# Shaping an antibody against a yeast Myb-like domain

The target was the Myb-like domain of the RNA polymerase I termination factor from Saccharomyces cerevisiae. The site was mostly helical, with adjoining loops, and mixed hydrophobic side chains with polar and charged ones.

Target sequence: KFTPSEENALDQFIEEYMKIRGLDRRQMCERIWSTDGVIRDGFWANISKVLPYRTRSSIYKHIRRKY

Starting antibody Fv: VH: EVQLVESGGGLVQPGGSLRLSCAASGFNFYLAPLNWVRQAPGKGLEWVGQIKPETYGYTTHYAESVKGRFTISRDDSKNSLYLQMNSLKTEDTAVYYCARLVFHIKAFDYWGQGTTVTVSS VL: DIVMTQTPLSLSVTPGQPASISCKSSQSLVDSNGIDYLNWVLQKPGQSPQRLIYEASNRFSGVPDRFSGSGSGTDFTLKISRVEAEDVGVYYCMQSIGFTTFGQGTKLEIK

Predicted structure:
């Protein structure tokens, strides 16, 4: 499904996102699962740019499964 | 972890050419808009130009002072950013920095150490 | 181009005292989501520029809390609540809503 290198790219994005914004793992999970945080700071739109050949839906489902 | 290392600076005569490189590591280079910023001796920071990622067609933009003379390119397979400088003038004398733009906050979070270009007779 | 104007261009401050730097842009830096794309950068003597503030008021990780950014639209301020010796250097505002432009810089000195 997702390759190891794709997983690595998504992980690096999330790690940088958390570091810059001062979020711990729990806070990041809360954002990922938040219903009204969908486009609050553009997280889903931005993480989709990491793998532009993947659908936003597939990235969304993958990240939520992992977190 | 994130590193940006500029190279290729040196002494060159007016009208000459020089090519700068910026080697990057520790991040997804292909996603990052990348910028050159310069600083003349004793002066402030001056943006030189930007190249956008492949998803935006590798489009480039330049400060008016260098337009037509400078060309920014990137090689995503080598994690490298380049600045080709032609028709150099003495006012191009500066330290040249590469800087990574973090696209989701539109801010420079890492800068290289800089490479010095001196244009004089 | 969006012109960024800093005042003052030079500032001499006694250690422990506050400092304030103004940055004004020729055009609004706010996007449709209400985010101001105004950044502050510090260049310490003999060093490369380093990140300080993003989105007008957010400190990058590792930036001391004595630094605070404020403002919106075209008027922005960087404040240092108590200046320390390590804060010396040149402070630049820069905008990233368009093609990046920098202010002229504000040199902060002790004394």
């Amino acid at each position: 499904k997702f390759t190891p290198s794709e997983e690595n790219a998504l992980d690096q994005f999330i790690e940088e996102y958390m570091k810059i914004r001062g979020l711990d793992r729990r806070q990041m999970c809360e954002r990922i699962w938040s219903t009204d945080g969908v486009i609050r700071d553009g997280f889903w739109a931005n993480i989709s740019k990491v793998l532009p050949y993947r659908t936003r839906s597939s990235i969304y489902k993958h990240i939520r499964r992992k977190y | 972890e994130v590193q940006l290392v500029e190279s290729g600076g040196g002494l060159v005569q007016p009208g000459g050419s020089l090519r700068l490189s910026c080697a990057a590591s520790g991040f997804n280079f292909y996603l990052a808009p990348l910028n050159w910023v310069r600083q003349a001796p004793g002066k402030g920071l001056e943006w030189v130009g930007q190249i956008k990622p492949e998803t935006y067609g590798y489009t480039t933009h330049y400060a008016e002072s260098v337009k037509g003379r400078f060309t920014i390119s990137r090689d995503d397979s080598k994690n490298s950013l380049y600045l080709q400088m032609n028709s150099l003038k003495t006012e191009d004398t500066a330290v040249y920095y590469c800087a990574r733009l973090v696209f989701h906050i539109k801010a420079f979070d890492y800068w290289g150490q800089g490479t010095t270009v001196t244009v004089s007779s | 181009d969006i012109v960024m104007t800093q005042t003052p261009l030079s500032l001499s401050v006694t250690p422990g005292q506050p400092a304030s730097i103004s940055c004004k842009s020729s055009q609004s830096l706010v996007d449709s989501n209400g985010i101001d794309y105004l950044n502050w950068v510090l260049q310490k003597p003999g060093q490369s520029p380093q990140r300080l503030i993003y989105e007008a008021s957010n400190r990058f990780s590792g930036v001391p809390d004595r630094f605070s950014g404020s403002g919106s639209g075209t008027d922005f301020t960087l404040k240092i609540s108590r200046v320390e010796a390590e804060d010396v250097g040149v402070y630049y505002c820069m905008q990233s809503i368009g093609f990046t432009t920098f202010g002229q810089g504000t040199k902060l000195e002790i004394k």

All structures and outcomes here were predicted by computation, and none was measured. Numbering runs sequentially along each chain. Antibody residues are marked heavy or light, and unmarked residues belong to the target. Each round changed the parent, meaning the best design up to that point.

## The heavy loops and the helical face

Round 1 combined heavy Asn28Val in CDR-H1 with heavy Ile105Asp in CDR-H3. The asparagine had grazed Gln12, and the isoleucine had rested against Ile20. The result was a large predicted loss, with no reliable binding pose. A carboxylate beside hydrophobic Ile20 was a plausible cause, though neither change was tested alone.

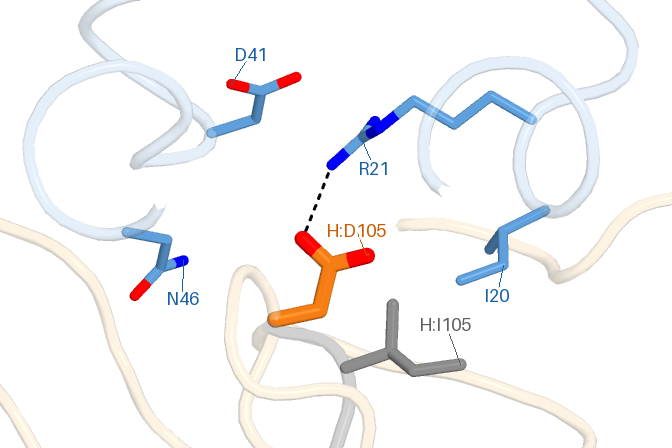
Heavy Ile105Asp is shown with the old side chain gray, the new one orange, and target Ile20, Arg21, Asp41 and Asn46 blue. Throughout, dashed lines are the polar contacts of just the one model drawn; the description keeps to bonds found in a majority of the models.

Round 2 made two CDR-H3 changes, heavy Val102Phe and heavy Tyr110Trp. The valine had lain against Ile20, while the tyrosine had just reached Lys19. A predicted loss followed. The complex could not be placed confidently, perhaps because the larger rings crowded the interface.

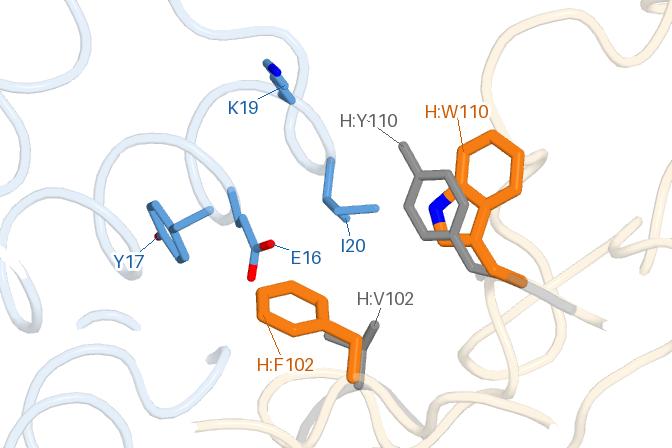
Heavy Val102Phe and heavy Tyr110Trp appear with target Glu16, Tyr17, Lys19 and Ile20.

Round 3 brought heavy Asn28Thr, heavy Leu34Met and heavy His104Phe. The asparagine had grazed Gln12, the leucine had lacked steady contact, and the histidine had touched Phe13, Tyr17 and Asn46 while hydrogen-bonding to Arg21. A large predicted gain made this the parent. The phenylalanine gave up that bond but extended the packing to Glu16 and Ile20, suggesting that the patch suited a nonpolar ring. The threonine hydrogen-bonded to Gln12 and the methionine stayed out of contact, but credit could not be divided among the three.

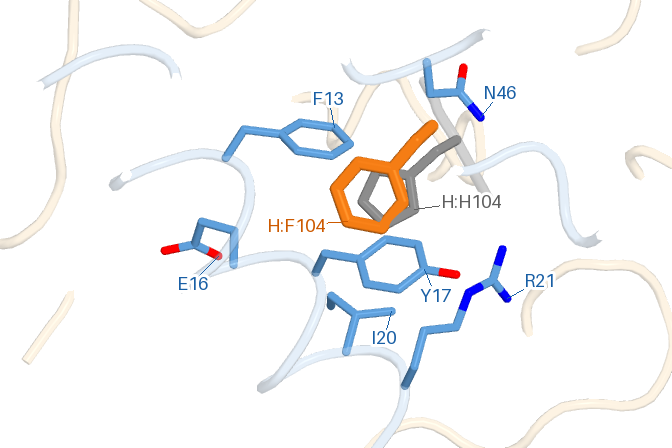
Heavy His104Phe appears with target Phe13, Glu16, Tyr17, Ile20, Arg21 and Asn46.

Round 4 paired heavy Tyr30Val with heavy Phe103Leu. The tyrosine had hydrogen-bonded to Asn8, and the phenylalanine had nestled among Phe13, Asn46, Lys49 and Val50. The predicted loss was large. Valine made no lasting contact and leucine only brushed Asn46, probably leaving the ring's space poorly filled.

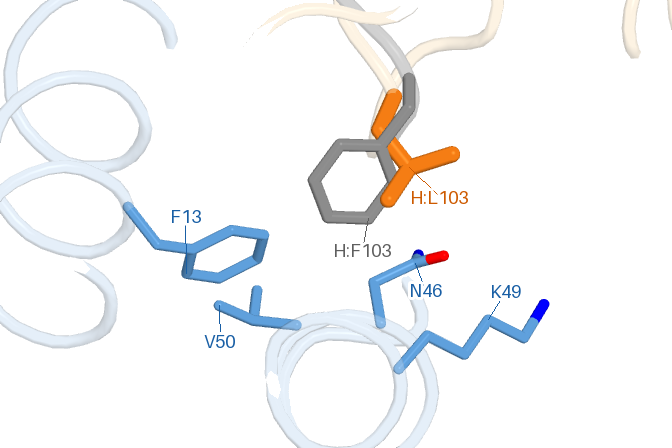
Heavy Phe103Leu appears with target Phe13, Asn46, Lys49 and Val50.

Round 5 tried heavy Phe103Glu and heavy Ile105Trp, replacing that same ring and the isoleucine against Ile20. This produced a large predicted loss and an uncertain pose. Burying a charge near Phe13, or crowding Ile20, could have been responsible.

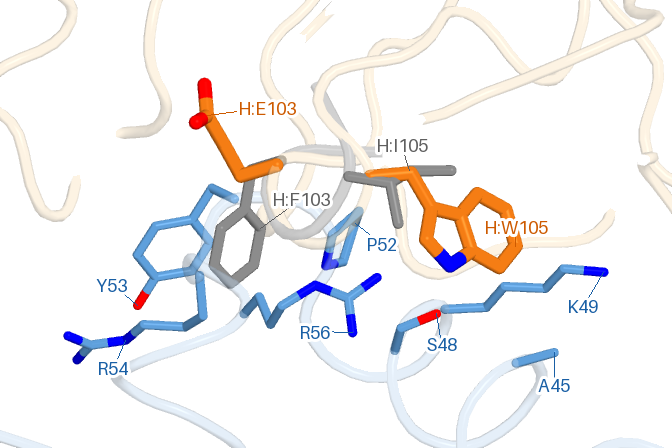
Heavy Phe103Glu and heavy Ile105Trp appear with target Lys49, Pro52 and Tyr53, the old binder overlaid on the new pose.

## The light loops and the edges of the site

Round 6 joined heavy Phe104His to light Glu55Arg in CDR-L2. The ring had covered the patch around Phe13 and Tyr17, and the glutamate had formed a salt bridge with Arg21. A large predicted loss resulted, without a dependable pose. Poorer packing and repulsion between the arginines were both possible reasons.

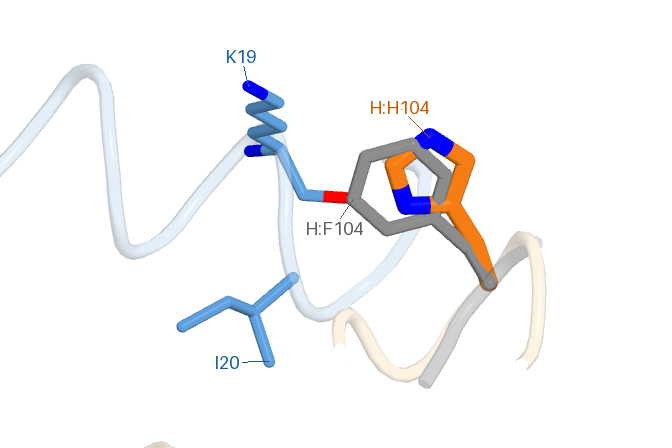
Heavy Phe104His appears with target Lys19 and Ile20, the old binder overlaid on the new pose.

Round 7 introduced light Asn33Tyr and light Tyr37His in CDR-L1, where neither old residue had steadily touched the target. The pair gave a slight predicted gain and was carried forward. The new tyrosine lay against Gly42, the histidine made no stable contact, and light Ile35 now reached Asp41. Glycine leaves its backbone accessible, which may have suited a flat ring.

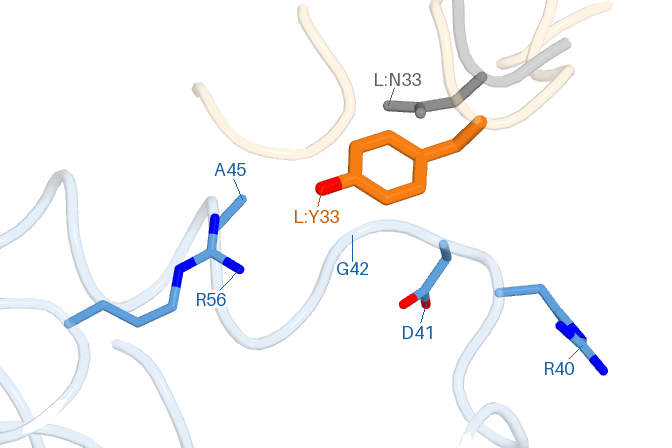
Light Asn33Tyr appears with target Arg40, Asp41, Gly42 and Ala45.

Round 8 combined heavy Thr55Leu in CDR-H2 with heavy Ile105Tyr. The threonine had touched Pro52 and Tyr53, and the isoleucine Ile20. The outcome was a large predicted loss. No trustworthy pose emerged, so crowding by either larger side chain remained a guess.

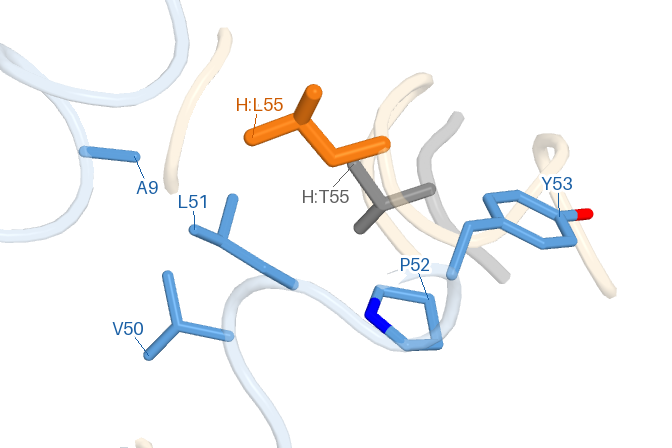
Heavy Thr55Leu appears with target Val50, Leu51, Pro52 and Tyr53.

## CDR-H3 and CDR-H1 along the helix

Round 9 tested heavy Thr28His and heavy Phe104Tyr. In this parent the threonine had only skimmed Asn8 and Gln12, while the phenylalanine had contacted Phe13, Glu16, Tyr17, Ile20 and Asn46. The design took a large predicted loss. Histidine packed against Asn8 and Gln12, and tyrosine hydrogen-bonded to the Tyr17 backbone but lost Glu16 and Ile20. Accommodating the hydroxyl may have shifted the ring.

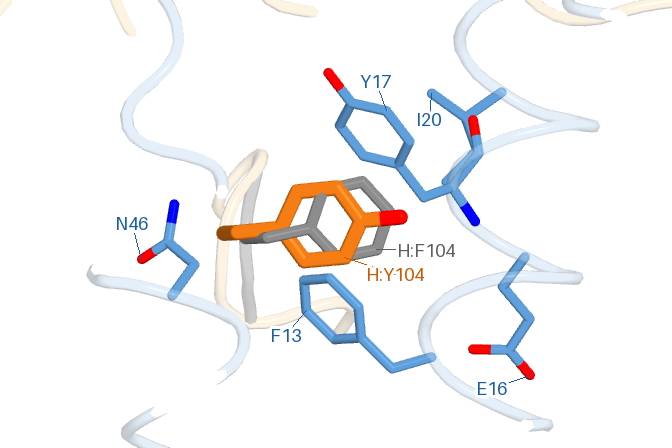
Heavy Phe104Tyr appears with target Phe13, Glu16, Tyr17, Ile20 and Asn46.

Round 10 made heavy Val102Asn and heavy Phe104Met, replacing a valine by then without steady contact and the same central ring. Again the predicted loss was large. Asparagine grazed Glu16 and Ile20. Methionine kept Phe13, Glu16 and Tyr17 and bonded through its backbone to Asn46, but missed Ile20. A flexible chain seemed a poor substitute for a broad ring.

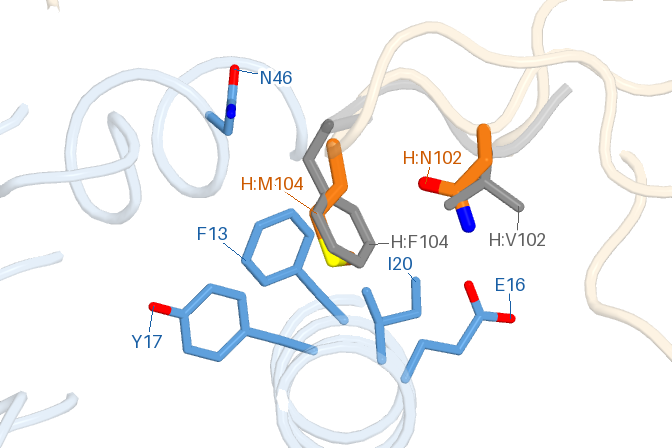
Heavy Phe104Met and heavy Val102Asn appear with target Phe13, Glu16, Tyr17 and Ile20.

Round 11 paired heavy Thr28Ser with heavy Arg100Asn. The threonine had skimmed Asn8 and Gln12, and the arginine had formed a salt bridge with Glu16. The prediction was essentially unchanged, and the parent stayed. The bridge vanished, but new hydrogen bonds from the serine to Gln12 and from heavy Tyr110 to Lys19 may have compensated.

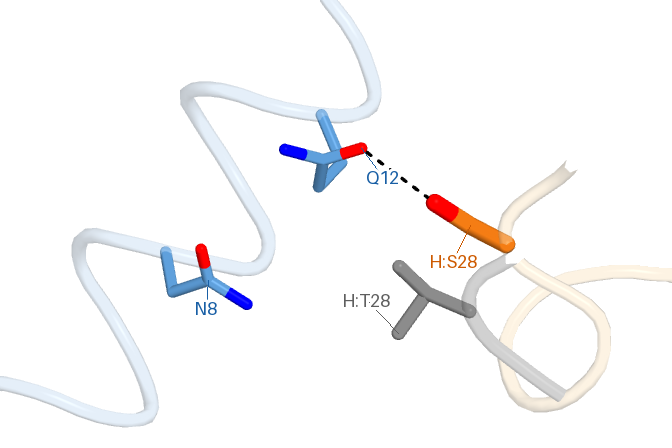
Heavy Thr28Ser appears with target Asn8 and Gln12.

Round 12 brought heavy Tyr30Ser and, in CDR-L3, light Ser96Ala. The tyrosine had hydrogen-bonded to Asn8, while the old serine had no regular target partner. A predicted gain made this the next parent. Neither new residue held a contact, and heavy Lys106 now lay near the like-charged Lys49, so the contacts did not explain the gain.

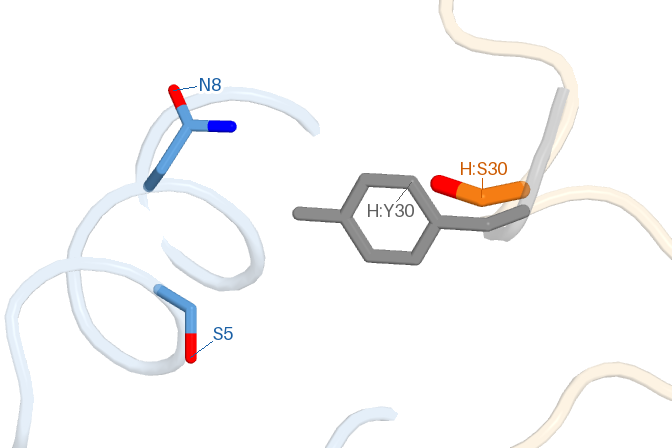
Heavy Tyr30Ser appears with target Ser5 and Asn8.

## The target's loops and the neighboring core

Round 13 tried heavy Thr55Val and light Ile35Thr. The threonine had met Pro52 and Tyr53, and the isoleucine Asp41. With no clear predicted gain or loss, the parent remained. Valine kept only Pro52 and the Asp41 contact disappeared, suggesting that the lost contacts mattered little.

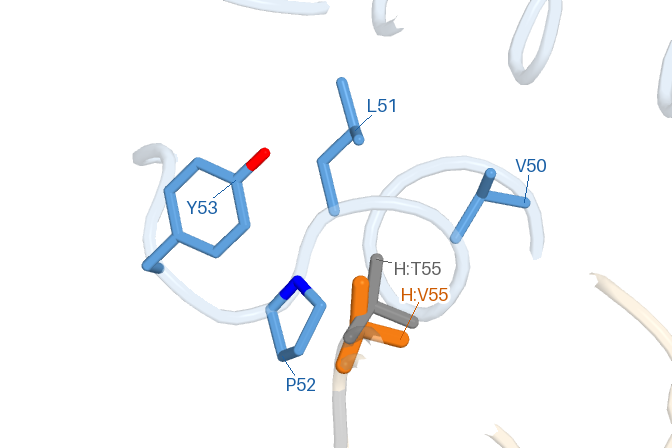
Heavy Thr55Val appears with target Val50, Leu51, Pro52 and Tyr53.

Round 14 combined heavy Ala32His, light Ile35Thr and light Phe99Leu. Only the isoleucine had a steady partner, Asp41. The prediction stayed about level, and the changes were not kept. None of the replacements engaged the target, so packing against Asp41 again looked dispensable.

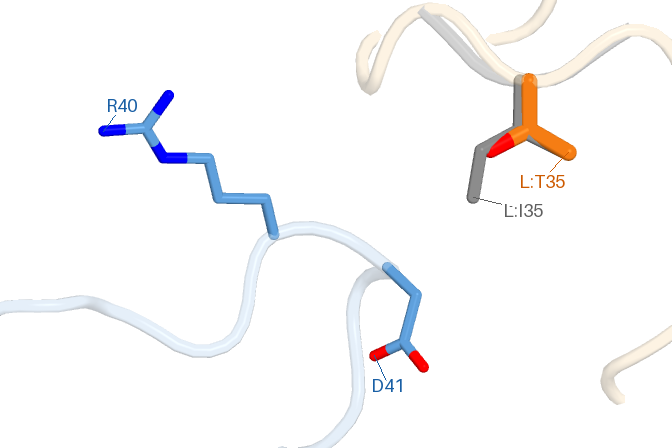
Light Ile35Thr appears with target Arg40 and Asp41.

Round 15 made heavy Thr28Ser and light Tyr33Gln. The threonine had hydrogen-bonded to Gln12, and the tyrosine had lain across Arg40 and Gly42. This brought a predicted loss. Serine preserved the Gln12 bond, while glutamine traded the packing for a hydrogen bond to the Gly42 backbone. The missing ring was the likelier cause, since the serine had been tolerated in round 11.

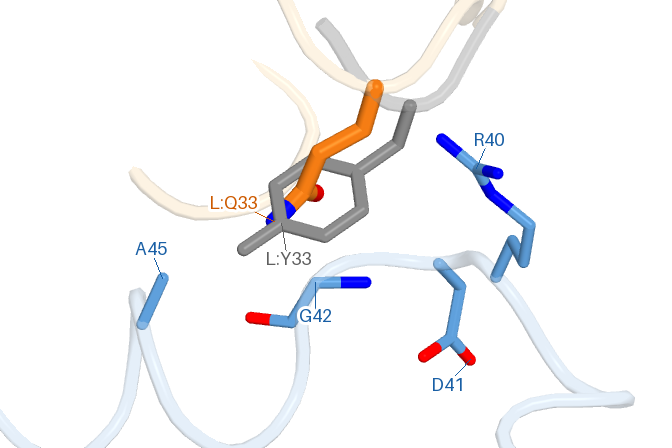
Light Tyr33Gln appears with target Arg40, Asp41, Gly42 and Ala45.

Round 16 tested heavy Ala32Ser, heavy Thr55Val and light His37Asn. Of the old residues, only the threonine had held contacts, with Pro52 and Tyr53. Little predicted difference emerged, so the parent stood. Valine retained Pro52, perhaps because it matched threonine's size, and the other two made no steady contact.

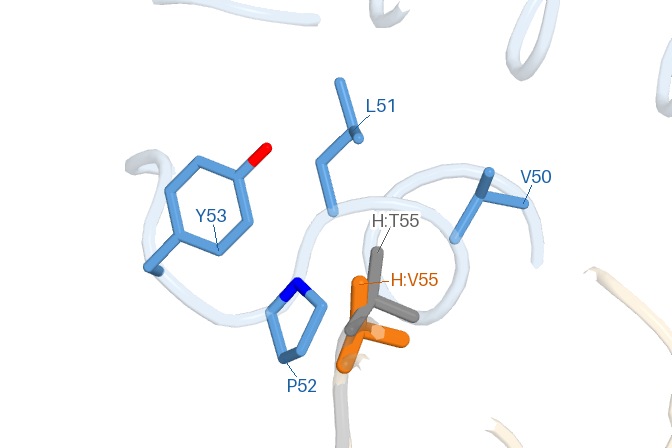
Heavy Thr55Val is shown beside target Val50, Leu51, Pro52 and Tyr53.

Round 17 joined heavy Val102Arg, heavy Phe104Glu and light Glu55Gly. The valine had brushed Glu16, the phenylalanine had covered the central patch, and the glutamate had paired with Arg21. A large predicted loss followed, leaving no reliable pose. Putting charge on a hydrophobic patch and removing a salt bridge could each have contributed.

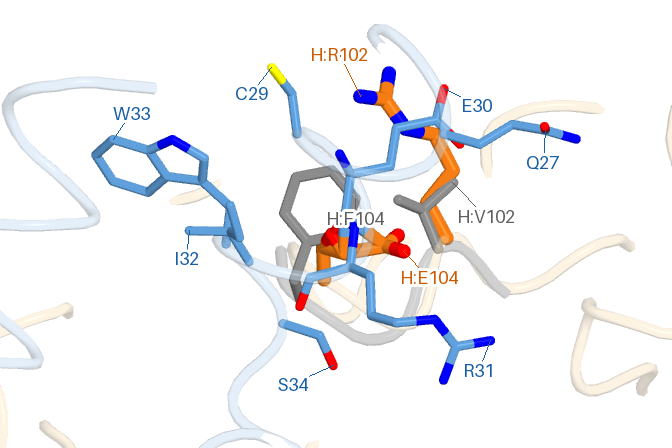
Heavy Phe104Glu and heavy Val102Arg appear with target Glu30, Arg31 and Trp33, the old binder overlaid on the new pose.

## The whole interface

The best design came from round 12. It carried heavy Asn28Thr, heavy Tyr30Ser, heavy Leu34Met, heavy His104Phe, light Asn33Tyr, light Tyr37His and light Ser96Ala. It showed a large predicted gain over the start and a confidently modelled interface.

Final sequence: VH: EVQLVESGGGLVQPGGSLRLSCAASGFTFSLAPMNWVRQAPGKGLEWVGQIKPETYGYTTHYAESVKGRFTISRDDSKNSLYLQMNSLKTEDTAVYYCARLVFFIKAFDYWGQGTTVTVSS VL: DIVMTQTPLSLSVTPGQPASISCKSSQSLVDSYGIDHLNWVLQKPGQSPQRLIYEASNRFSGVPDRFSGSGSGTDFTLKISRVEAEDVGVYYCMQAIGFTTFGQGTKLEIK

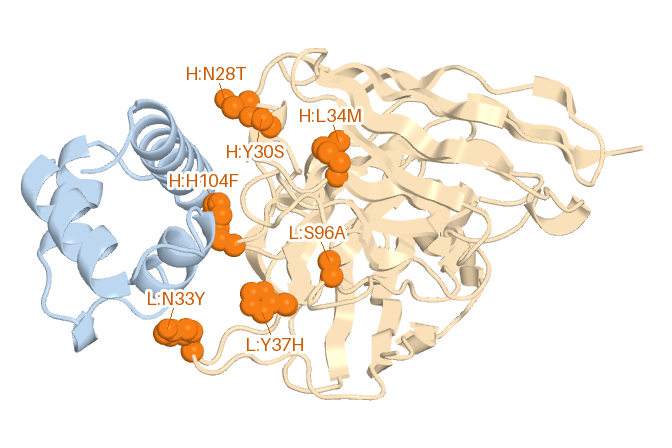
The final complex shows the target in pale blue and the binder in pale orange, with side chains that differ from the start as orange spheres.

The predictions favored a hydrophobic CDR-H3 core: heavy Phe103 against Phe13, Asn46, Lys49 and Val50, heavy Phe104 across Phe13, Tyr17 and Ile20, and heavy Ile105 on Ile20. Around it they favored a small hydroxyl side chain at heavy position 28 for Gln12, a compact branched one at heavy position 55 for Pro52, a ring at light position 33 over Arg40 and Gly42, and an acid at light position 55 facing Arg21.

Because changes always came in groups, these preferences remained inferences. The Glu16 salt bridge and the Asp41 contact appeared negotiable. The predictions argued against putting charge or extra bulk into the core, shrinking its rings, or trading their packing for hydrogen bonds.